# Reading a nanobody interface with a KH domain protein

The target is a KH domain protein from Rhabditida.

Target sequence: MKESFGLLNVTIPSDLGGTIIGRGGDRINRIRDESGAQIQLEPSTGQEERVITITGTQTQIHAAQYLLQQWSVQIGFKL

Starting nanobody, numbered sequentially along its chain: EVQLQASGGGLVQAGGSLRLSCAASGSGVRIITSAWYRQSPGKERELVAKSFDGYSDYADSVKGRFTISNDAAKNTVDLQMNSLKPEDTAVYYCNAGVLSGNVLRLGSAGVWGQGTQVTVSS

Computed backbone of the complex, before any changes:
Amino acid sequence: MKESFGLLNVTIPSDLGGTIIGRGGDRINRIRDESGAQIQLEPSTGQEERVITITGTQTQIHAAQYLLQQWSVQIGFKL
Amino acid sequence: EVQLQASGGGLVQAGGSLRLSCAASGSGVRIITSAWYRQSPGKERELVAKSFDGYSDYADSVKGRFTISNDAAKNTVDLQMNSLKPEDTAVYYCNAGVLSGNVLRLGSAGVWGQGTQVTVSS
């Protein structure tokens, strides 16, 4: 039986892009590793908002979503 | 489209209490993260309280007096304000990270409610 493959689009303020990536990509790679999801951040082109695209199984997407939501509460409110 | 409707403000005497509420509208909308900010005349907007998945944190000036809470059944975020002081007088703004379908909006890219005035008289 084949598990569903899905997609989640996460919109963030553009100025948070570097903090999600982290130094040397360490934060975004940790989220990739812990969730198993594919994660791509829209390139910065001066836009006000950027989109993170998360793909994978439902379980993988939920894990990545949780880590991003946790991070956004900590970072967004302090910045 | 998702909207947050703020309510519960008003005039109260020092030492009194108020409960602010923000309700999300829209089919299939779920509040994921929540925050309350306030802005006094001549001052910058400041974070008062934030919450995610049962975790909450508060500005030092309101710790022990204010409590942020969620009601998933009503899709609301509330701020219980006790032991109010004149320096709590401000316009209060709610903010929410929201999930609708396969789209999640977070931080300042989330949804904001209209300001609600809280006035604490001495």

All structures and binding effects here are model predictions, and experiments might show something different.

## Step 1: D57N, L106I

In the starting binder, our first template, D57 in CDR2 has no lasting target contact. L106 in CDR3 rests against target V10, Q69 and S72 and forms a backbone hydrogen bond with T11. What follows from neutralizing the first and reshaping the second?

Result: The pair outperforms the start in silico and becomes the template. N57 hydrogen-bonds to the backbone of target V73 and Q74 and meets F77, while I106 keeps the backbone bond and lies against V10 and I12. Binder Y55 also gains a hydrogen bond to target Q70. Unlike aspartate, asparagine can donate hydrogen bonds to backbone carbonyls, which may help, but either mutation could be responsible.

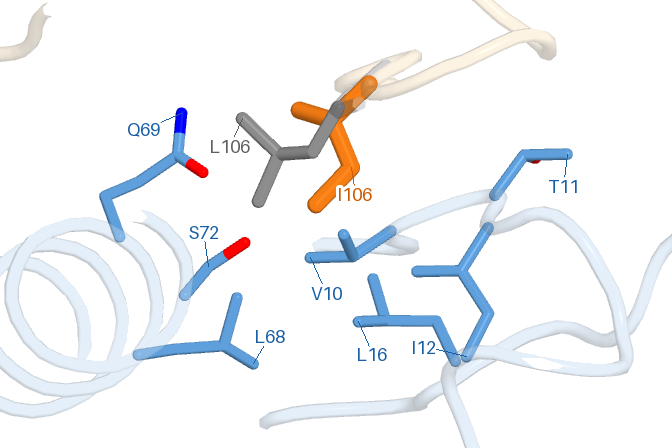
L106I, with the old side chain in gray, the new one in orange, and target residues including V10, T11 and I12 in blue. Only one of the repeated predictions is pictured each time, with dashes for its possible hydrogen bonds; the description keeps to bonds found in a majority of the models.

## Step 2: V103S

V103 in CDR3 only grazes target L8, N9 and T11. How does a small polar residue fare here?

Result: The predicted effect is positive, and V103S joins the template. Serine merely brushes L8 and N9. Elsewhere, binder L47 reaches target G76 and binder A59 reaches F77, although N57 loses its backbone bonds. Serine may suit a largely exposed position better than valine, but the contacts offer no clear explanation.

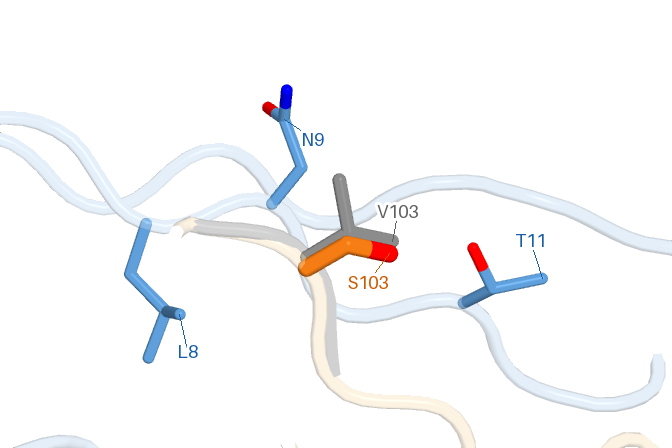
V103S beside target L8, N9 and T11.

## Step 3: S51D, L99I, N102G, S108R

Binder S51, L99 and S108 lightly touch target V73, L8 and P13, respectively, and N102 bonds backbone to backbone with target N9. What happens when all four change?

Result: The variant ranks lower, so the template stays. Yet I99 now contacts L8, R108 meets P13 and forms a salt bridge with target D15, and G102 keeps the backbone bond. D51 remains peripheral. These contacts do not explain the decline, though glycine's flexibility or the new charge at 51 might.

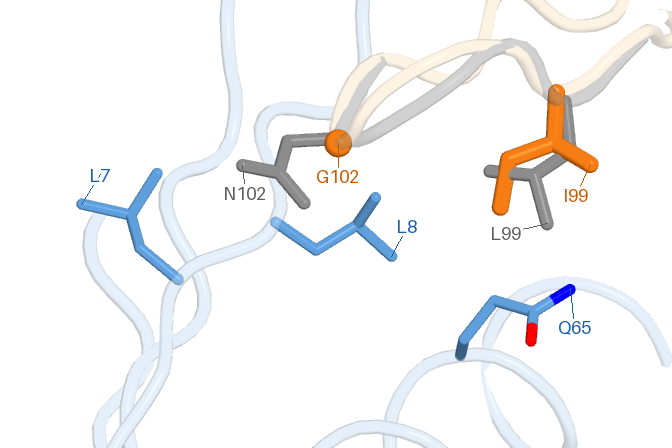
N102G and L99I near target L7, L8 and Q65.

## Step 4: N57S, L104H

Binder N57 lies against target F77. L104 in CDR3 makes backbone bonds to target N9 and T11 and nestles among V10, Q65 and Q69. What do serine and histidine bring?

Result: This pair comes out far behind in the prediction. S57 bonds to the V73 backbone in place of touching F77, and H104 retains leucine's contacts while adding a hydrogen bond to Q65. Binder K50 loses a bond to the target S72 backbone. Placing a polar ring against hydrophobic V10 may be costly, although neither mutation is tested alone.

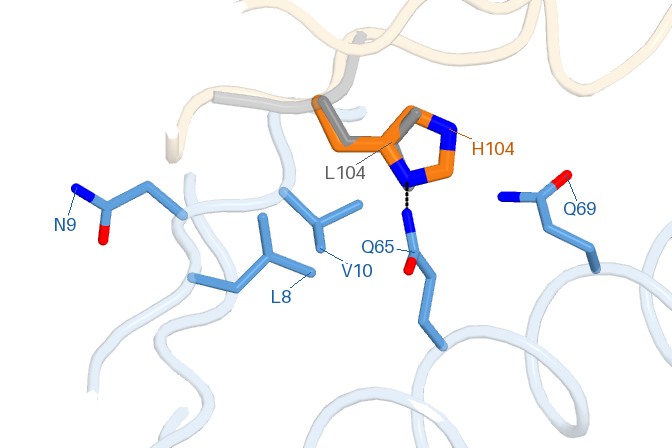
L104H among target V10, Q65 and Q69.

## Step 5: S51K, F52M

In CDR2, S51 skims target V73, while F52 covers Y66, Q69 and Q70 on the target helix. How do two long, flexible side chains compare?

Result: They underperform the template in silico by a wide margin. K51 finds no stable partner, and M52 holds Q69 and Q70 but loses Y66. Binder D53 also loses its hydrogen bond to Y66. Methionine may be a poor substitute for a flat ring here, though lysine could contribute.

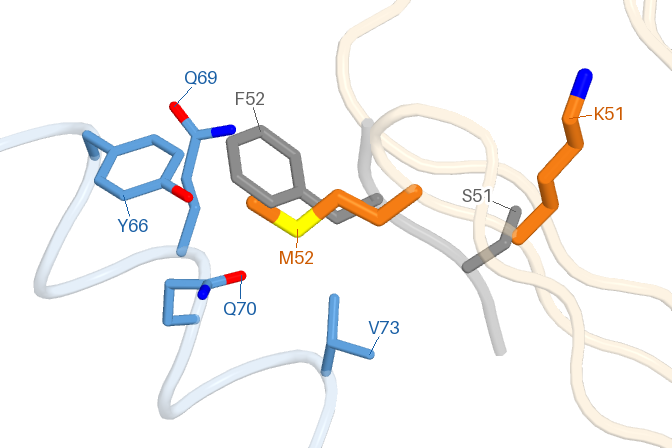
F52M and S51K with target Y66, Q69, Q70 and V73.

## Step 6: Y58F

Y58 in CDR2 has only a glancing contact with target F77. What does removing its hydroxyl do?

Result: The ranking is essentially unchanged, and the template keeps tyrosine. F58 is just as marginal to the interface, suggesting that the hydroxyl contributes little.

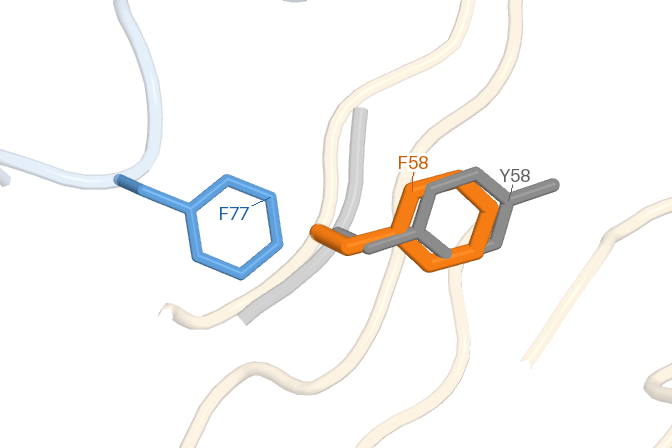
Y58F beside target F77.

## Step 7: A59G, S108D

A59 in CDR2 touches target F77, and S108 in CDR3 sits at the edge of target P13. What comes of removing a methyl group and adding an acid?

Result: The predicted effect is strongly negative. G59 loses F77, while D108 makes closer contact with P13. The missing methyl may matter, or aspartate may be repelled by target D15, which arginine reached from this position in step 3. The two causes cannot be separated.

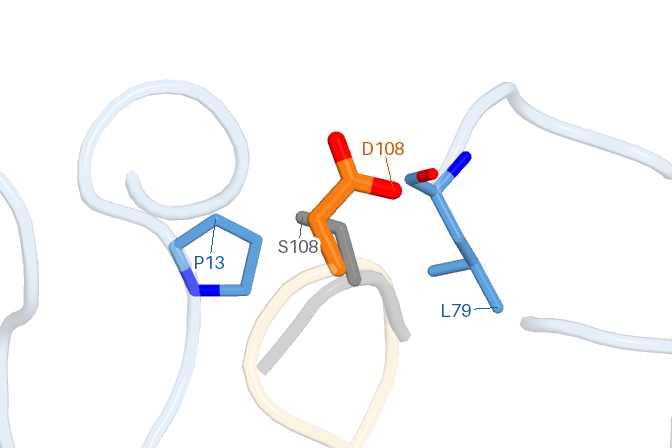
S108D near target P13 and L79.

## Step 8: S56T

S56 in CDR2 just brushes target V73. What does an extra methyl group change?

Result: The variant comes out level in the prediction and is not adopted. T56 still only skims V73. As in step 6, binder N57 regains backbone bonding while L47 loses target G76, a trade with no evident net benefit.

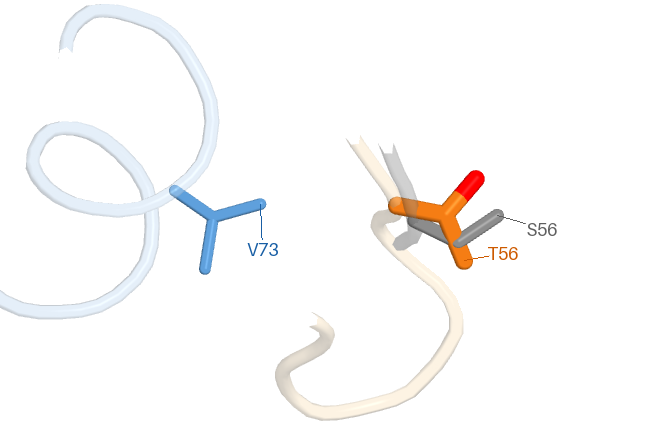
S56T beside target V73.

## Step 9: I32Q, T33S, Y58F, S100R

In CDR1, I32 and T33 both lean on target Q69. Binder Y58 grazes target F77, and S100 in CDR3 has no consistent contact. Where does changing all four leave the design?

Result: It ranks higher, and all four mutations enter the template. Q32 and S33 touch Q69 only lightly, F58 stays peripheral, R100 finds no lasting partner, and binder L104 loses target Q65. The contacts therefore do not explain the gain. Y58F was neutral alone, so the other three are likelier contributors, perhaps by making exposed positions more polar.

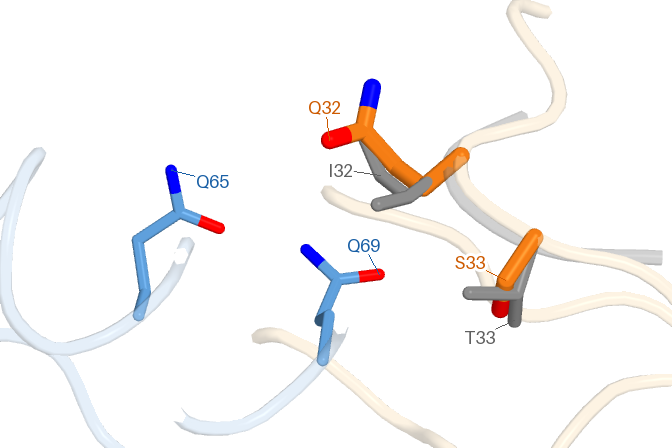
I32Q and T33S near target Q65 and Q69.

## Step 10: S51R, F52L, S103N, A109P

Binder S51 and S103 lie at the margins, by target V73 and by L8 and N9. F52 covers target Y66, Q69 and Q70, while A109 in CDR3 fits against T11, I12 and E49. How does the interface respond to these four replacements?

Result: The design falls far behind in the prediction. The binder shifts position, and P109 touches only P13. R51 and N103 offer little contact. L52 keeps phenylalanine's partners, but hydrogen bonds from binder K50, D53 and Y55 to target S72, Y66 and Q70 disappear. Losing the ring or constraining CDR3 with proline could each disturb the fit.

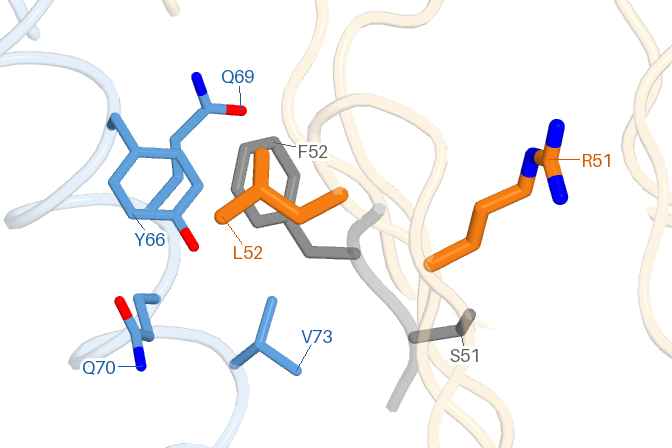
F52L and S51R with target Y66, Q69, Q70 and V73.

## Step 11: Q32I, N57D

Binder Q32 lightly touches target Q65 and Q69, and N57 now rests on V73 and F77. What happens if both return to their starting identities?

Result: The reversal underperforms in silico. I32 remains marginal, D57 keeps F77 but loses V73, and binder Y55 lets go of target Q70. That Y55 contact first appeared alongside N57, hinting that a neutral residue at 57 helps seat CDR2, although Q32I may share the cost.

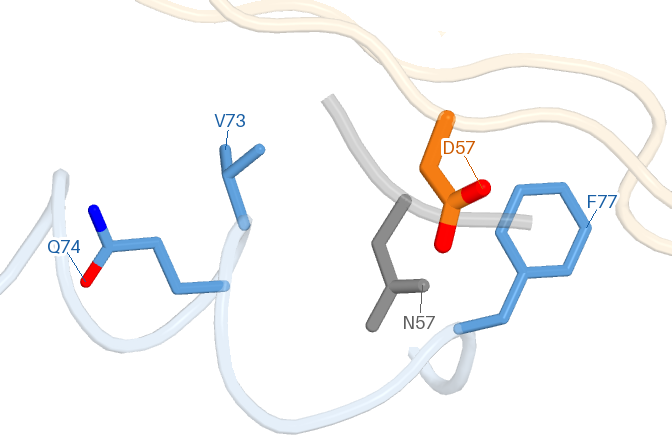
N57D beside target V73, Q74 and F77.

## Step 12: F52T

The ring of binder F52 spans target Y66, Q69 and Q70. What does a short, branched side chain do in its place?

Result: On its own, F52T ranks much lower. Threonine contacts only V73, and binder D53 and Y55 lose their hydrogen bonds to Y66 and Q70. The ring thus appears both to cover the helix and to position its neighbors. The bond from D53 also vanished in the methionine and leucine variants.

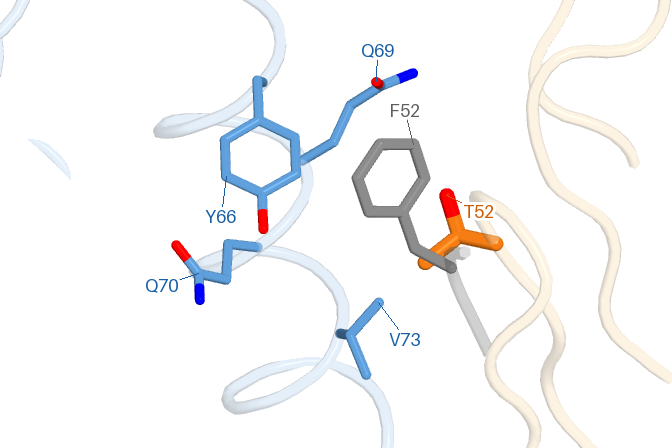
F52T facing target Y66, Q69, Q70 and V73.

## Step 13: I106Y, A109T

Binder I106 sits among target V10, I12 and Q69, with a backbone bond to T11. A109 meets target T11, I12 and E49. What is the effect of larger, hydroxyl-bearing residues?

Result: The predicted effect is negative. Y106 keeps the backbone bond, reaches L16 and hydrogen-bonds to S72, but abandons V10 and I12. T109 adds P13 and a bond to the T11 backbone. The new polar contacts may not repay the lost hydrophobic fit, though the mutations are only tested together.

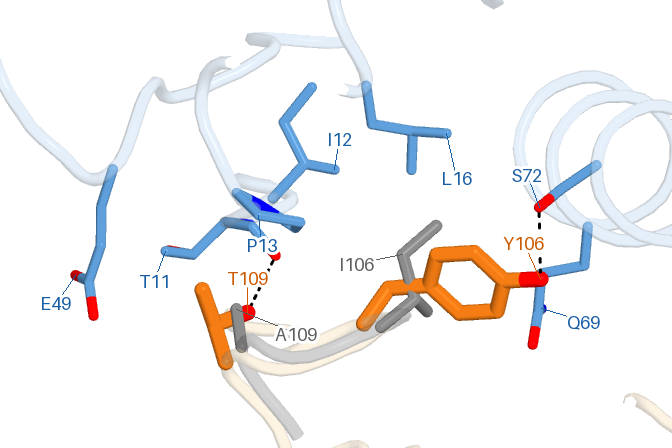
I106Y and A109T with target T11, I12, P13, L16 and S72.

## Step 14: D53F, N102F, S103L, A109R

D53 in CDR2 touches and hydrogen-bonds to target Y66. In CDR3, N102 pairs with the target N9 backbone, S103 brushes L8 and N9, and A109 lies against T11, I12 and E49. What follows when all four grow bulkier?

Result: The variant underperforms badly in silico, and no reliable binding arrangement emerges, so its contacts cannot be read. Phenylalanine cannot reproduce aspartate's hydrogen bond, and arginine may crowd alanine's site, but these are only possibilities.

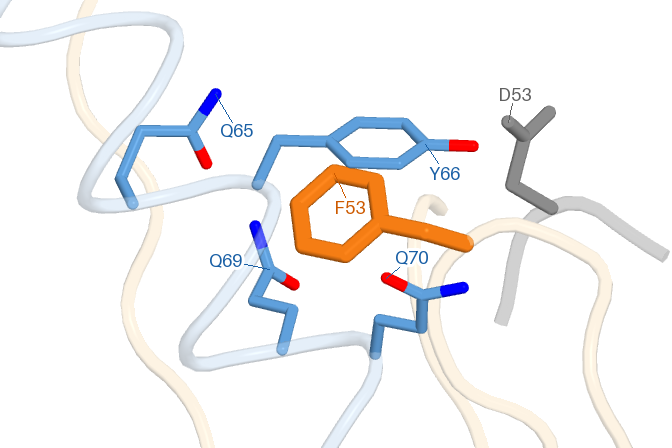
D53F, with the variant overlaid on the template's pose, near target Q65, Y66, Q69 and Q70.

## Step 15: F52T, N57V

Binder F52 covers target Y66, Q69 and Q70, while N57 touches V73 and F77. How does threonine at 52 behave with valine at 57?

Result: The pair ranks far below the template. Both new residues contact only V73, and the hydrogen bonds from binder D53 and Y55 are lost, as in step 12. F52T alone is enough for a large decline, and valine evidently does not rescue it.

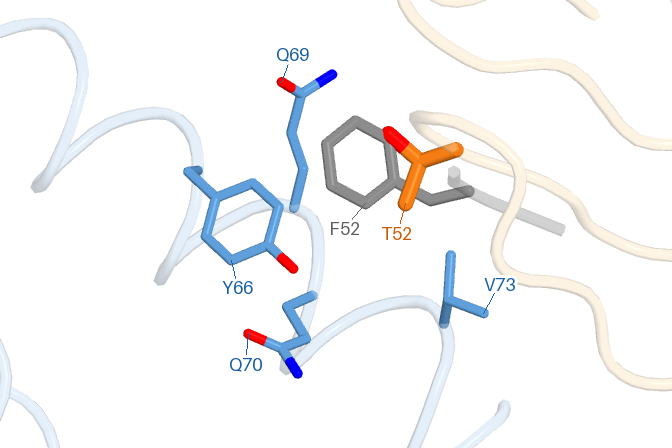
F52T with target Y66, Q69, Q70 and V73.

## Step 16: K50Y

K50 in CDR2 lies along target V73 and F77 and hydrogen-bonds to the backbone of S72 and I75, where the helix gives way to a loop. How does tyrosine compare?

Result: Its predicted effect is sharply negative. Y50 keeps V73 and F77 but exchanges the backbone bonds for a hydrogen bond to Q69. Binder D53 and Y55 lose their bonds too. Lysine's positive tip probably suits the exposed carbonyls at the helix end in a way tyrosine cannot match.

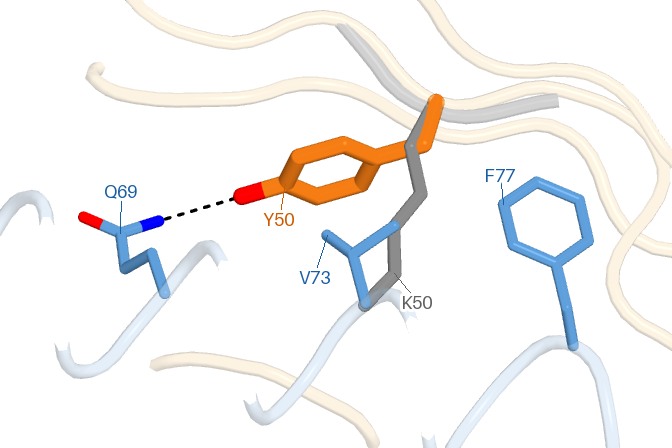
K50Y, with the old binder overlaid on the new pose, beside target Q69, V73 and F77.

## Step 17: L104W

Binder L104 rests against target V10 and Q69 while its backbone pairs with N9 and T11. What does a much larger hydrophobic side chain do?

Result: Tryptophan comes out behind in the prediction. It preserves the backbone bonds and contacts L8, V10 and Q65, but loses Q69. The binder shifts, and its K50 loses hold of target S72 and F77. Together with step 4, this suggests that leucine fits here better than a rigid ring.

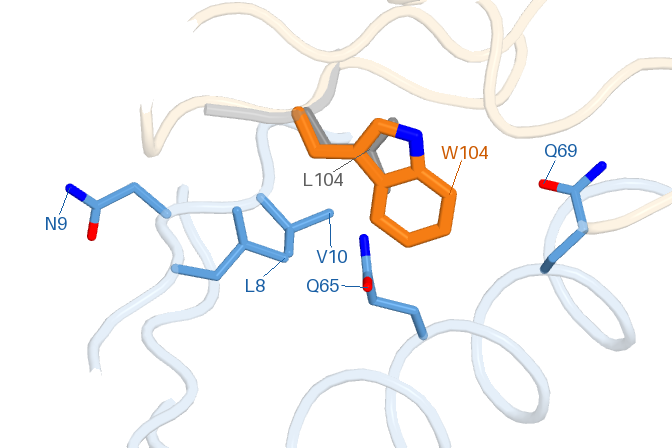
L104W among target L8, V10, Q65 and Q69.

## Step 18: Y55R, G107Y

Y55 in CDR2 lies against target Q70 and V73 and hydrogen-bonds to Q70. G107 in CDR3 just skirts target P13. What happens when one site loses a ring and the other gains one?

Result: The variant ranks far lower, and the model cannot place it on the target with confidence. Arginine may fail to replace tyrosine's flat contact, or CDR3 may need glycine's small size and flexibility. Neither explanation is isolated.

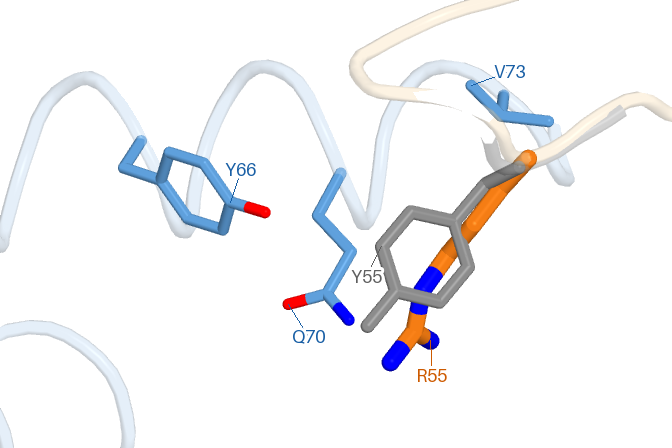
Y55R, with the variant overlaid on the template's pose, near target Y66, Q70 and V73.

## What the predictions favor

The best design is the template from step 9, carrying I32Q, T33S, D57N, Y58F, S100R, V103S and L106I. It far outperforms the start in silico, with a confidently predicted interface.

Final sequence: EVQLQASGGGLVQAGGSLRLSCAASGSGVRIQSSAWYRQSPGKERELVAKSFDGYSNFADSVKGRFTISNDAAKNTVDLQMNSLKPEDTAVYYCNAGVLRGNSLRIGSAGVWGQGTQVTVSS

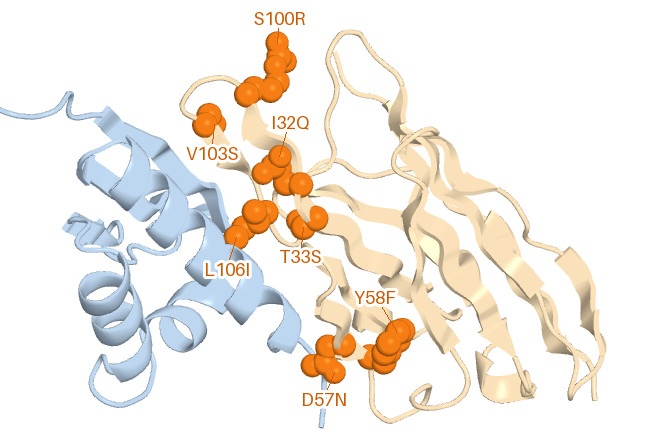
The final complex, with the target in pale blue, the binder in pale orange and the side chains that differ from the start as orange spheres.

The predictions favor a binder that holds two target surfaces. Along the target strand, the backbones of CDR3 residues 102, 104 and 106 pair with N9 and T11. Medium aliphatic side chains, L104 and I106, cover target V10 and I12, while binder R105 forms a salt bridge with target E49 and the small A109 fits alongside.

On the target helix, the models favor an aromatic ring at binder position 52, flanked by D53 and Y55 hydrogen-bonding to target Y66 and Q70. Lysine at 50 engages the backbone at the helix end, while framework L47, neutral N57 and A59 gather around target F77. Polar residues appear to suit peripheral binder positions 32, 33, 100 and 103.

The clearest things to avoid, each shown by a single mutation, are shrinking F52 to threonine, replacing K50 with tyrosine and enlarging L104 to tryptophan. Combined mutations also suggest caution with bulk at binder positions 106, 107 and 109 and with charge at 51. Extra hydrogen bonds or salt bridges often accompany lower rankings here, so the predictions favor preserving the fit on both surfaces over simply adding contacts.